# Changing a minibinder against an actinomycete dehydrogenase

The target, a short subunit dehydrogenase from Actinomycetes, or possibly one domain of it: MATWFVTGASRGIGAEIARAALAGGNNVVVAVRNPESVPDDLKNSEKVFAVALDVTDNDSIPQAVEAAVERFGGIDVLVNNAGRGLLGALEEIIDAEARSLFDLNVFG

The starting design, a minibinder of 71 residues: SEEELSEEEKKEIKEIAEEANKLYEAIRKEQGPGTPLPVIVPANLSEKFKEKLRKLLPKDIPELYFIYFPQ

The predicted pose of the binder on its target:
């Protein structure tokens, strides 16, 4: 069991990664600009901690990290998903592809 | 032959790297250098993009993963 810190996880690929990590039995920190925008299935899990994060605000970053470490004891995986733009549509998720990524040695 | 990255792609690489660097360093400061911290960047990336991004990230990242998605 590990703790995942997922930025931009209120929707799209970030939320799907958070859901996959949670389904894999991990704790998940959902770091978003507005924690109220986090989907209910994520908000309602005791293994999920939603925290406010604005990557453009230098004070926000250490506050979010400190809260995450306090809640779960540490961070084992960083998923940098905030600030998506021109590099392709990340809204589509192939379930087999997401499962394969979570079977990588990153959990070993 | 391989085309150069657009100005928009170059800007996005820098933004991704800046965000990752800030977060990675904050986590390292909070929990110390002895804990492995893999970094995952979910994006459809060419090998040229990945190479440029790796050069902008902290050198002590133990594992860097990219998630590929169709279209």
């Amino acid at each position: 069991m590990a703790t995942w810190f997922v930025t931009g996880a209120s929707r799209g690929i970030g939320a799907e990664i958070a859901r996959a990590a949670l389904a894999g039995g991990n704790n998940v920190v959902v770091a978003v600009r507005n924690p109220e925008s986090v989907p209910d299935d994520l908000k309602n899990s005791e293994k999920v901690f939603a925290v406010a994060l604005d990557v453009t605000d230098n004070d926000s970053i250490p506050q979010a990290v400190e809260a995450a470490v306090e809640r779960f004891g540490g961070i084992d995986v960083l998923v940098n998903n905030a600030g998506r733009g021109l590099l392709g549509a990340l809204e589509e998720i192939i379930d087999a592809e997401a499962r394969s990524l979570f079977d990588l040695n990153v959990f070993g | 032959s391989e085309e150069e990255l657009s100005e928009e792609e170059k800007k996005e690489i820098k933004e991704i790297a800046e965000e990752a660097n800030k977060l990675y360093e904050a986590i390292r400061k909070e929990q110390g250098p002895g804990t492995p911290l893999p970094v995952i960047v979910p994006a459809n990336l060419s090998e040229k993009f990945k190479e440029k991004l790796r050069k902008l990230l902290p050198k002590d990242i133990p594992e860097l993963y990219f998630i590929y998605f169709p279209q």

The site included a target strand running from Val77 to Asn80, the loops at either end, and nonpolar helix residues on both sides: Ile61 and Val65 on one, Ile13 and Ile17 on the other. The starting binder paired its first strand with that strand, laid its first helix across Ile61 and Val65, and reached Ile13 and Ile17 with both its strands.

Every structure and effect described here was computed, and none was measured. Each round changed the best design so far, called the parent sequence. Changed positions always belong to the binder.

## Round 1: Glu19→Lys + Pro38→Gly + Glu63→Asp

Due to Glu19→Lys + Pro38→Gly + Glu63→Asp, the predicted interaction was severely undermined. In the parent, Glu19 lay against target Val55, Asn80 and Ala82, Pro38 paired its backbone with target Leu78, and Glu63 had no steady partner. The variant could not be placed reliably, so neither the charge reversal nor the flexible glycine could be blamed individually.

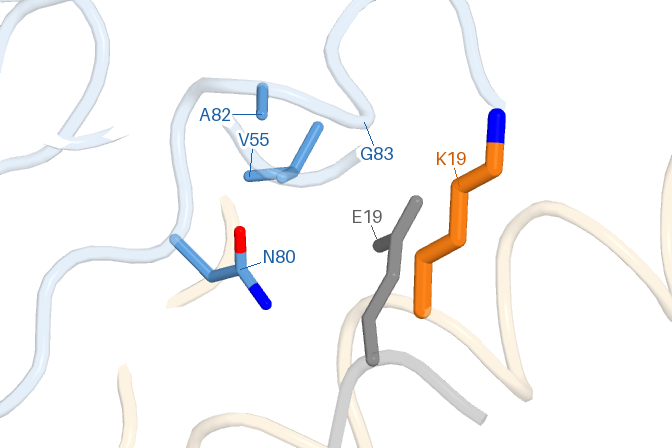
Glu19→Lys near target Val55, Asn80 and Ala82, with the old side chain gray, the new one orange and target residues blue. Each close-up shows one of several predicted models, with close polar atoms joined by dashes; some don't hold up in repeat predictions, and the text doesn't count them.

## Round 2: Glu12→Met + Leu37→Trp + Tyr68→Asn

In the Glu12→Met + Leu37→Trp + Tyr68→Asn variant, the modelled bond with the target was far weaker than in the parent. Glu12 had hydrogen-bonded to the target backbone from Gly85 to Leu87, which methionine is poorly equipped to do. Leu37 had rested on target Ile75, Asp76 and Val77, where tryptophan may have been too bulky, while Tyr68 had no lasting contact. No dependable pose emerged to test these ideas.

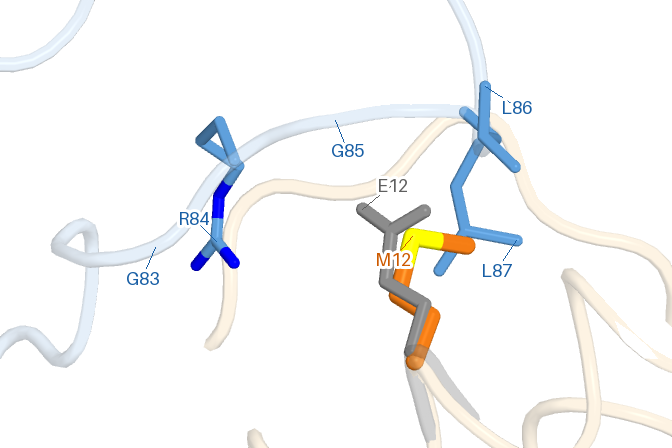
Glu12→Met beside the target's Gly83–Leu87 loop, with the variant laid onto the earlier pose.

## Round 3: Ile27→Leu

Ile27→Leu, when compared with the parent, produced much looser predicted binding. Ile27, in the first helix, had fitted among target Val65, Ile75 and Leu78, and with leucine the binder's placement became uncertain. The two side chains have the same size but branch differently, suggesting that shape mattered in this nonpolar patch.

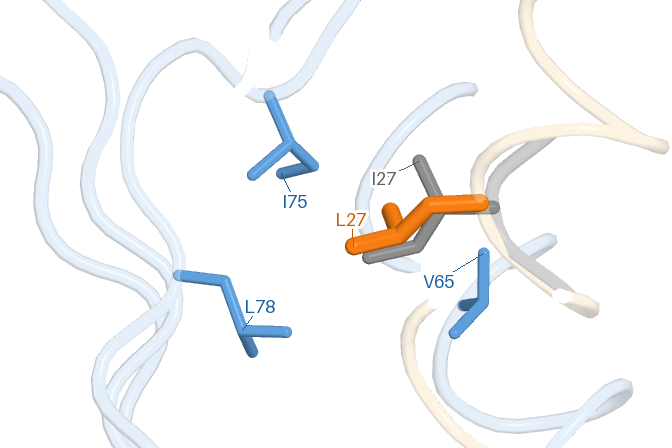
Ile27→Leu with target Val65, Ile75 and Leu78.

## Round 4: Leu23→Met + Ile40→Val + Leu45→Met

Leu23→Met + Ile40→Val + Leu45→Met weakened predicted binding. Leu23 had touched target Leu78, and Leu45 target Leu87. Ile40 had covered target Trp4, Val77 and Val79 while pairing with the target strand. Although every replacement was nonpolar, no trustworthy pose remained to explain the loss.

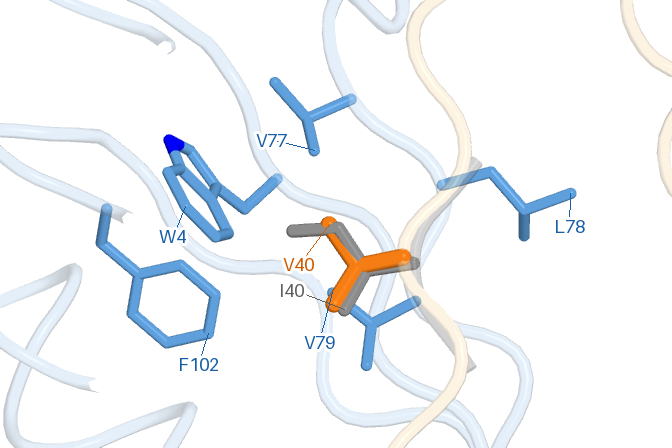
Ile40→Val with target Trp4, Val77, Leu78, Val79 and Phe102.

## Round 5: Thr35→Ile + Pro38→Ile + Tyr65→Glu

Due to Thr35→Ile + Pro38→Ile + Tyr65→Glu, the predicted interaction was reinforced, and this became the parent sequence. Thr35 had no steady contact, whereas Ile35 settled on target Ile75, Asp76 and Leu78. Position 65 gave up a faint contact with target Asn105.

The pose shifted so that Ile38 took over the former role of Ile40, covering target Trp4, Val77 and Val79 and pairing with Leu78 and Asn80. Isoleucine suits a strand and has the backbone NH that proline lacks. This plausibly helped, although the changes were not separated.

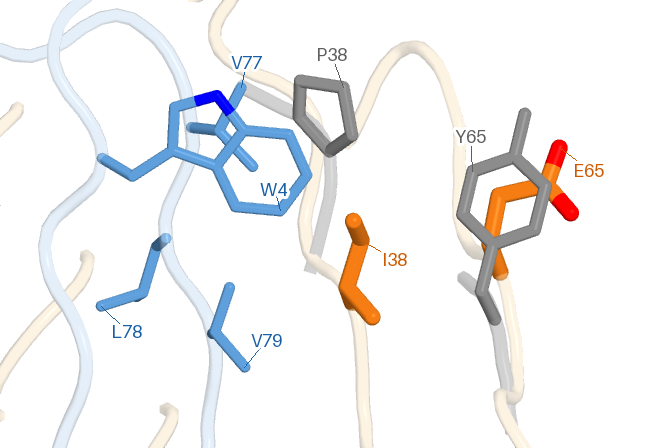
Pro38→Ile and Tyr65→Glu with target Trp4 and Val77–Val79, the old binder laid onto the new pose.

## Round 6: Ile40→Val + Phe69→Tyr + Pro70→Asn

In the Ile40→Val + Phe69→Tyr + Pro70→Asn variant, the computed bond was stronger than in the parent, and all three changes were carried forward. Tyr69 kept the ring's contacts with target Ile13 and Leu90 and added a hydrogen bond to the backbone of Leu87. Asn70 reached target Ile94, where proline had no steady partner.

Val40 kept target Ile13, Asn81 and the pairing with Asn80, but lost Ile17, Val79 and the pairing with Ala82. The same change had appeared in round 4, with other companions and in another pose, so its own effect remained unknown.

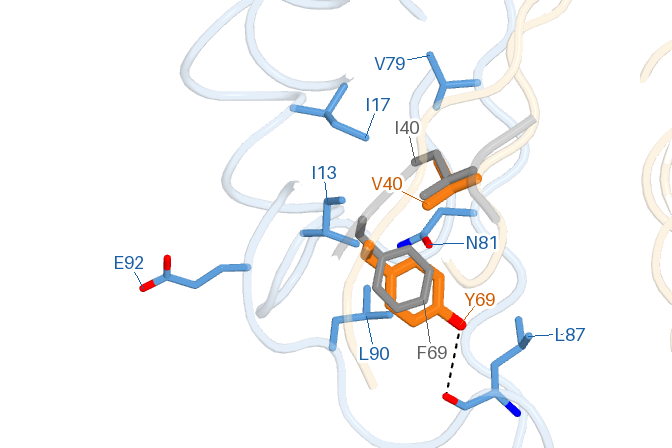
Ile40→Val and Phe69→Tyr with target Ile13, Ile17, Asn81, Leu87 and Leu90, the old binder laid onto the new pose.

## Round 7: Glu12→Val + Lys22→Asn + Val40→Glu

Glu12→Val + Lys22→Asn + Val40→Glu produced looser predicted binding than the parent. The pose shifted, position 12 moved from target Leu87 to Leu86, and position 22 stayed on target Ile61. Glu40 added contact with target Ile17 and backbone pairing with Ala82, but it put a charge against nonpolar Ile13 and Ile17. The cost of shielding that charge from water may have outweighed the gains.

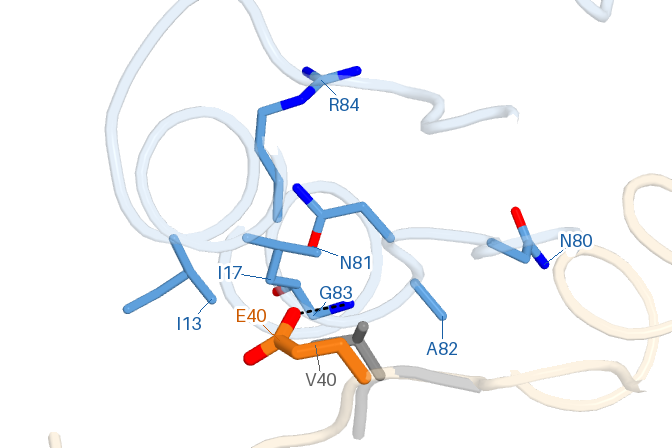
Val40→Glu with target Ile13, Ile17 and Asn80–Arg84.

## Round 8: Glu12→Ser + Leu23→Lys + Tyr69→Phe

Glu12→Ser + Leu23→Lys + Tyr69→Phe weakened predicted binding. The binder adopted a different pose, in which Ser12 no longer reached target Leu87. Phe69 lay on target Ile13 and Ile17, without the hydroxyl that had bonded to Leu87. Leu23 had sat among target Phe5, Leu53 and Leu78, but Lys23 held none of them, probably because its charge suited that oily surface poorly.

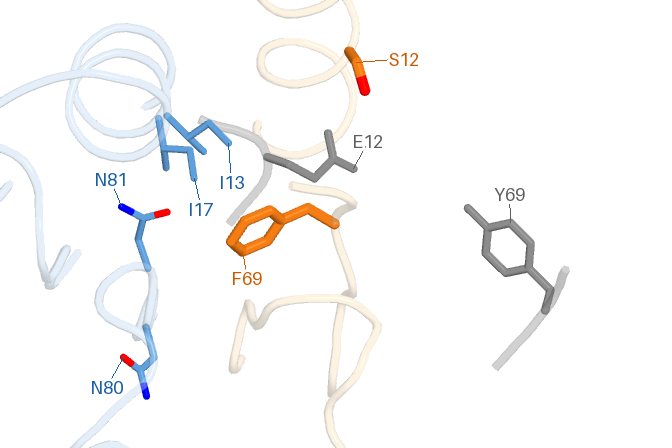
Tyr69→Phe and Glu12→Ser with target Ile13, Ile17, Asn80 and Asn81, the old binder laid onto the new pose.

## Round 9: Ile38→Pro + Tyr68→Pro + Tyr69→Phe

Due to Ile38→Pro + Tyr68→Pro + Tyr69→Phe, the modelled interaction was badly undermined. Pro38 kept the pairing with target Leu78 and touched Phe107, but lost Trp4, Val77, Val79 and the pairing with Asn80. The pose shifted and binder Ile35 came away from the target. Pro68 lost a marginal contact with target Glu97, and Phe69 kept only Ile13. Placing a proline in each strand may have disrupted the binder's sheet.

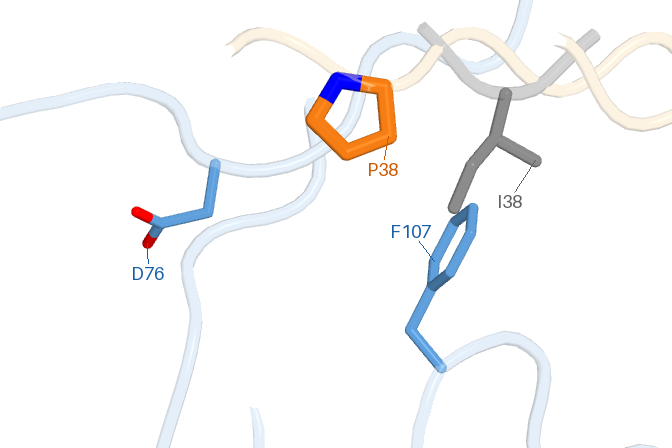
Ile38→Pro with target Asp76 and Phe107, the old binder laid onto the new pose.

## Round 10: Ile16→Met + Ala20→His + Val39→Ala

In the Ile16→Met + Ala20→His + Val39→Ala variant, the predicted bond was weaker than in the parent. His20 hydrogen-bonded to target Asn80, which alanine had only grazed, while position 16 lost its backbone bond to that residue. Position 39 remained marginal. Binder Glu19 also left target Val55, and Leu23 left Leu53 and Leu78, so the larger histidine may have pushed the helix away.

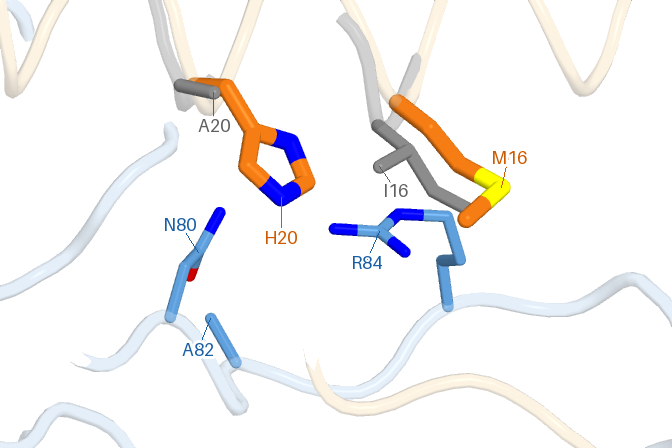
Ile16→Met and Ala20→His with target Asn80, Ala82 and Arg84.

## Round 11: Glu30→Leu + Glu63→Lys + Tyr68→Leu

Glu30→Leu + Glu63→Lys + Tyr68→Leu produced predicted binding about equivalent to the parent's, and the parent was kept. Leu30 lay on target Val65, Glu66 and Val69 just as glutamate had, suggesting that a carbon chain was enough there. Lys63 gained a hydrogen bond to the backbone of target Asn105, without net benefit, and position 68 stayed peripheral.

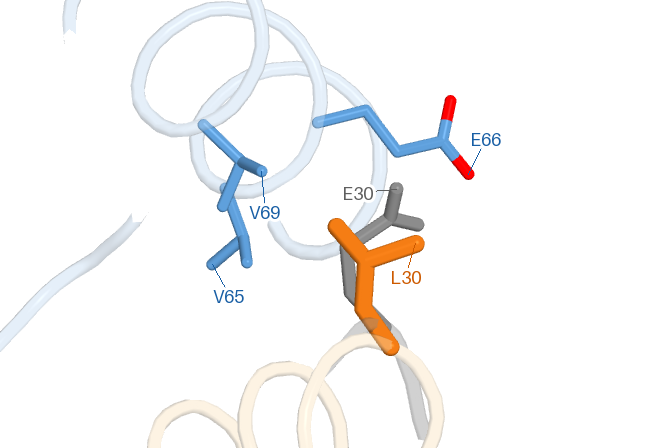
Glu30→Leu with target Val65, Glu66 and Val69.

## Round 12: Leu37→Trp + Ile67→Arg + Tyr68→Lys

Leu37→Trp + Ile67→Arg + Tyr68→Lys greatly weakened predicted binding. Ile67 had bridged nonpolar target Ile17 and Leu101, whereas charged Arg67 left both for Phe102. Trp37 only brushed target Leu78, on which leucine had rested, and Lys68 had no steady partner. The pose shifted and binder Ile35 lost target Ile75 and Leu78, so the damage appeared to involve both strands and the nearby loop.

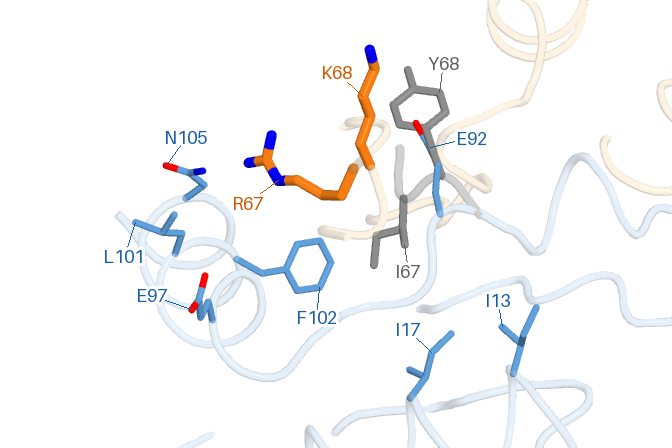
Ile67→Arg and Tyr68→Lys with target Ile13, Ile17, Glu97, Leu101 and Phe102.

## Round 13: Pro36→Ser + Ile67→Leu + Gln71→Asn

Due to Pro36→Ser + Ile67→Leu + Gln71→Asn, the predicted interaction was little altered, and the changes were dropped. Leu67 kept target Ile17 and Leu101 and added Ala98, consistent with a need for nonpolar bulk there. Ser36 added backbone pairing with target Asp76, and Asn71 touched Leu90. Losses elsewhere, including the contact of binder Ile35 with target Ile75, may have offset these gains.

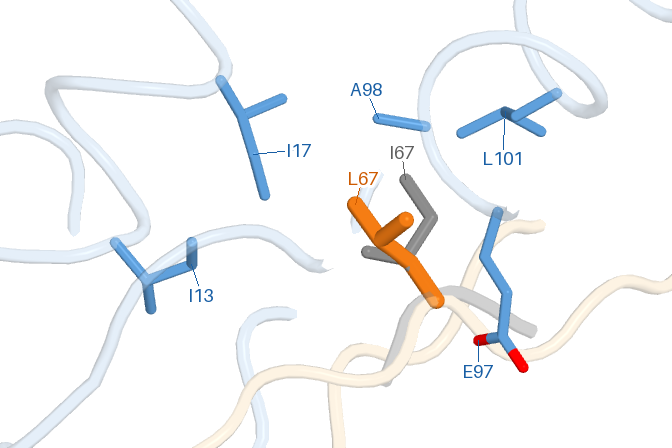
Ile67→Leu with target Ile13, Ile17, Ala98 and Leu101.

## Round 14: Pro33→Arg

In the Pro33→Arg variant, the predicted bond was stronger than in the parent, and it became the new parent sequence. Pro33, in the loop after the first helix, had no steady contact. Arginine formed a salt bridge with target Asp76 and a hydrogen bond to the backbone of Ile75. These apparently outweighed losses along the helix, including the bond from binder Ile16 to target Asn80. Since it was made alone, this change could be credited with the gain.

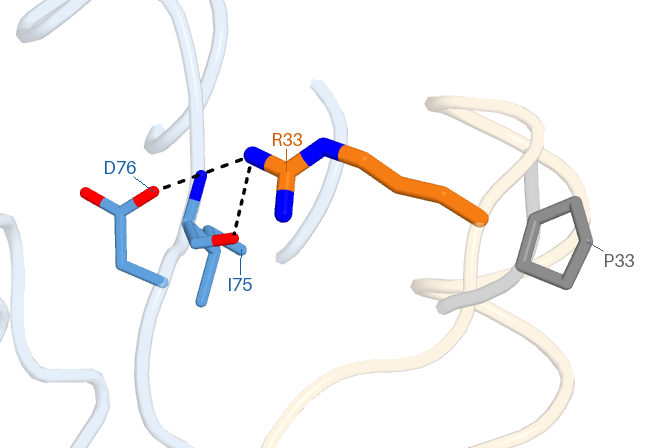
Pro33→Arg with target Ile75 and Asp76.

## Round 15: Glu12→Asn + Pro36→Glu + Gln71→Asn

Glu12→Asn + Pro36→Glu + Gln71→Asn produced looser predicted binding than the parent. Glu12 had by now formed a salt bridge with target Arg84, which neutral Asn12 gave up for contact with Leu86. Glu36 added pairing with target Asp76 and touched Val77, while binder Ile35 lost Val77 and Ile67 lost Leu101. Position 71 stayed marginal. Either change in charge could have contributed.

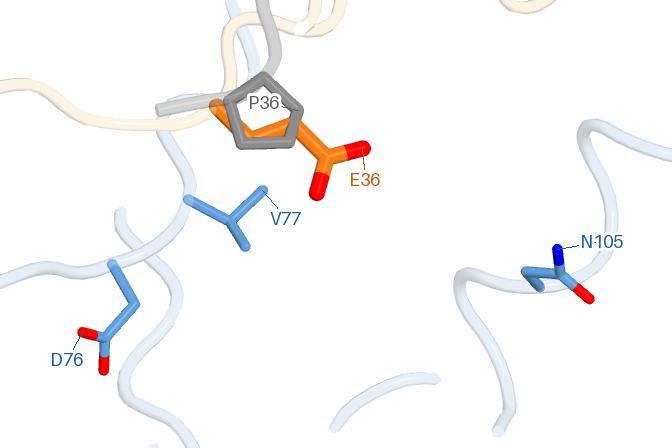
Pro36→Glu with target Asp76, Val77 and Asn105.

## Round 16: Ile27→Met + Ile67→Lys + Tyr69→Val

Ile27→Met + Ile67→Lys + Tyr69→Val weakened predicted binding. Met27 kept target Val65, Ile75 and Leu78 and added Phe5, and Val69 still touched target Ile13. Lys67, like arginine before it, abandoned target Ile17 and Leu101 for Phe102. That repetition made the charge at 67 a likely cause, though not an isolated one.

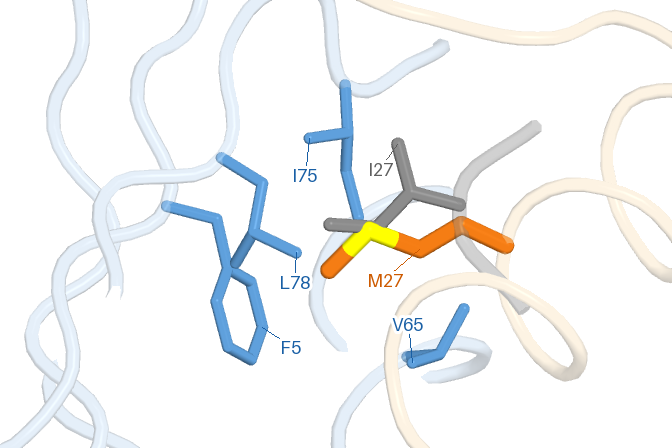
Ile27→Met with target Phe5, Val65, Ile75 and Leu78.

## Round 17: Pro36→Glu

Due to Pro36→Glu alone, the predicted interaction was undermined. Glutamate again kept the pairing with target Leu78, added pairing with Asp76 and touched Val77, which binder Ile35 lost. Serine had made the same extra backbone bond in round 13 without an overall loss. The likelier problem was therefore the glutamate side chain, which may have crowded Ile35 or been repelled by Asp76.

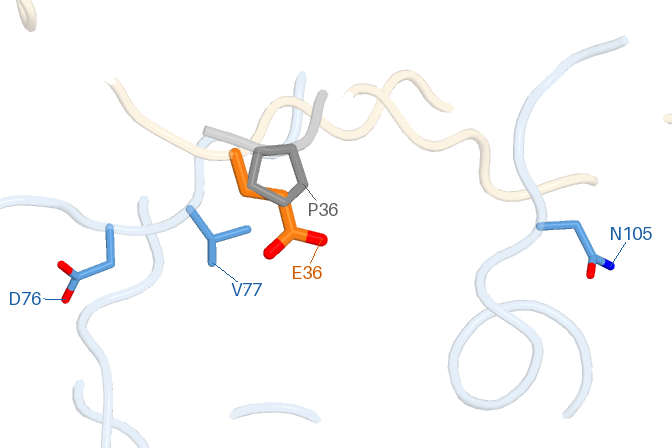
Pro36→Glu with target Asp76, Val77 and Asn105.

## Round 18: Gly34→Pro + Ile67→Leu + Gln71→Asn

In the Gly34→Pro + Ile67→Leu + Gln71→Asn variant, the modelled bond was about as strong as in the parent, which was retained. Position 34 had no steady contact before or after, and Asn71 lost only faint contacts with target Leu86 and Leu87. Leu67 again preserved the fit against target Ile17 and Leu101.

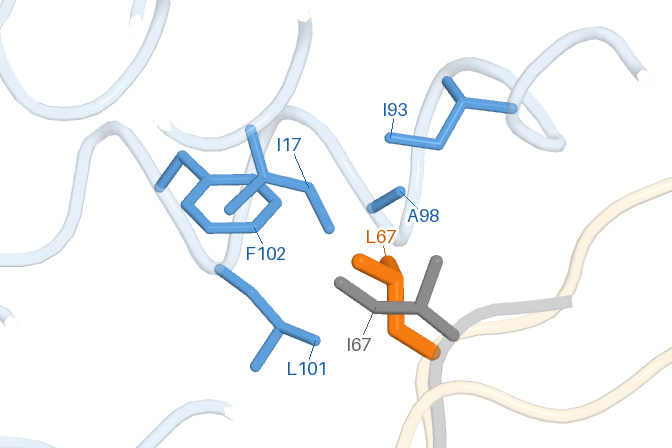
Ile67→Leu with target Ile17, Ile93, Ala98, Leu101 and Phe102.

## Round 19: Lys22→Arg + Leu23→Tyr + Glu30→Arg

Lys22→Arg + Leu23→Tyr + Glu30→Arg produced roughly equivalent predicted binding and did not replace the parent. Arg22 stayed on target Ile61, Tyr23 extended leucine's contacts to target Thr7 and Val55, and Arg30 turned a like-charge approach to target Glu66 into a salt bridge. However, binder Glu19 lost target Val55 and Arg33 lost its bond to Ile75, perhaps cancelling the gains.

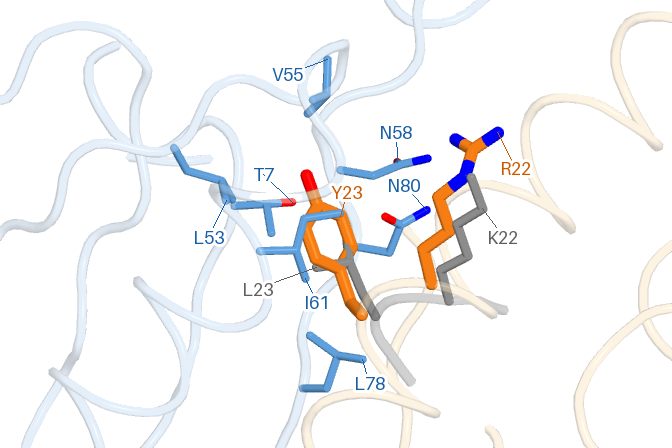
Leu23→Tyr and Lys22→Arg with target Thr7, Leu53, Val55, Ile61 and Leu78.

## The resulting design

The best design came from round 14: SEEELSEEEKKEIKEIAEEANKLYEAIRKEQGRGIPLIVVVPANLSEKFKEKLRKLLPKDIPELEFIYYNQ

It carried Pro33→Arg + Thr35→Ile + Pro38→Ile + Ile40→Val + Tyr65→Glu + Phe69→Tyr + Pro70→Asn. Its interface was modelled with confidence, and its predicted binding was far stronger than that of the starting design.

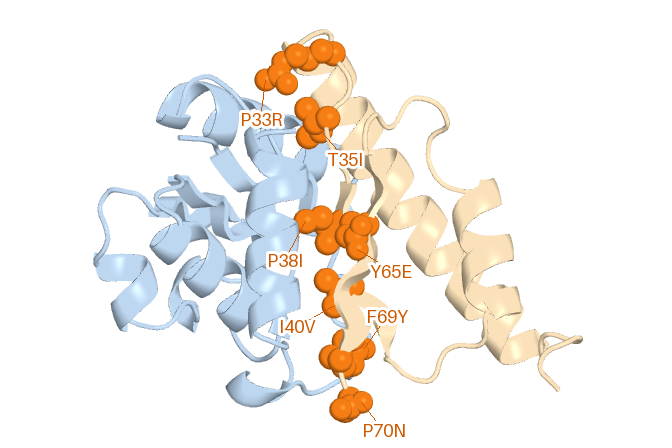
The final complex, with the target pale blue, the binder pale orange and side chains that differ from the start as orange spheres.

## What this target wants from a binder

The predictions favored a binder strand paired with target Leu78 and Asn80 through positions 36, 38 and 40. Ile38 covered target Trp4, Val77 and Val79, with Ile35 and Val40 providing nonpolar contact on either side. In the preceding loop, they favored arginine at 33, facing target Asp76.

On the helix side, they favored isoleucine at 27, against target Val65, Ile75 and Leu78, and leucine or possibly tyrosine at 23. Glu12 paired with target Arg84, while position 30 appeared tolerant. On the other side, they favored isoleucine or leucine at 67, against target Ile17 and Leu101, with Tyr69 on Ile13.

The clearest changes to avoid were leucine at 27 and glutamate at 36, each tested alone. Grouped changes also argued, less firmly, against charges at 23, 40 and 67, tryptophan at 37, and proline or glycine at 38. Extra contacts did not reliably improve predicted binding when established ones were lost.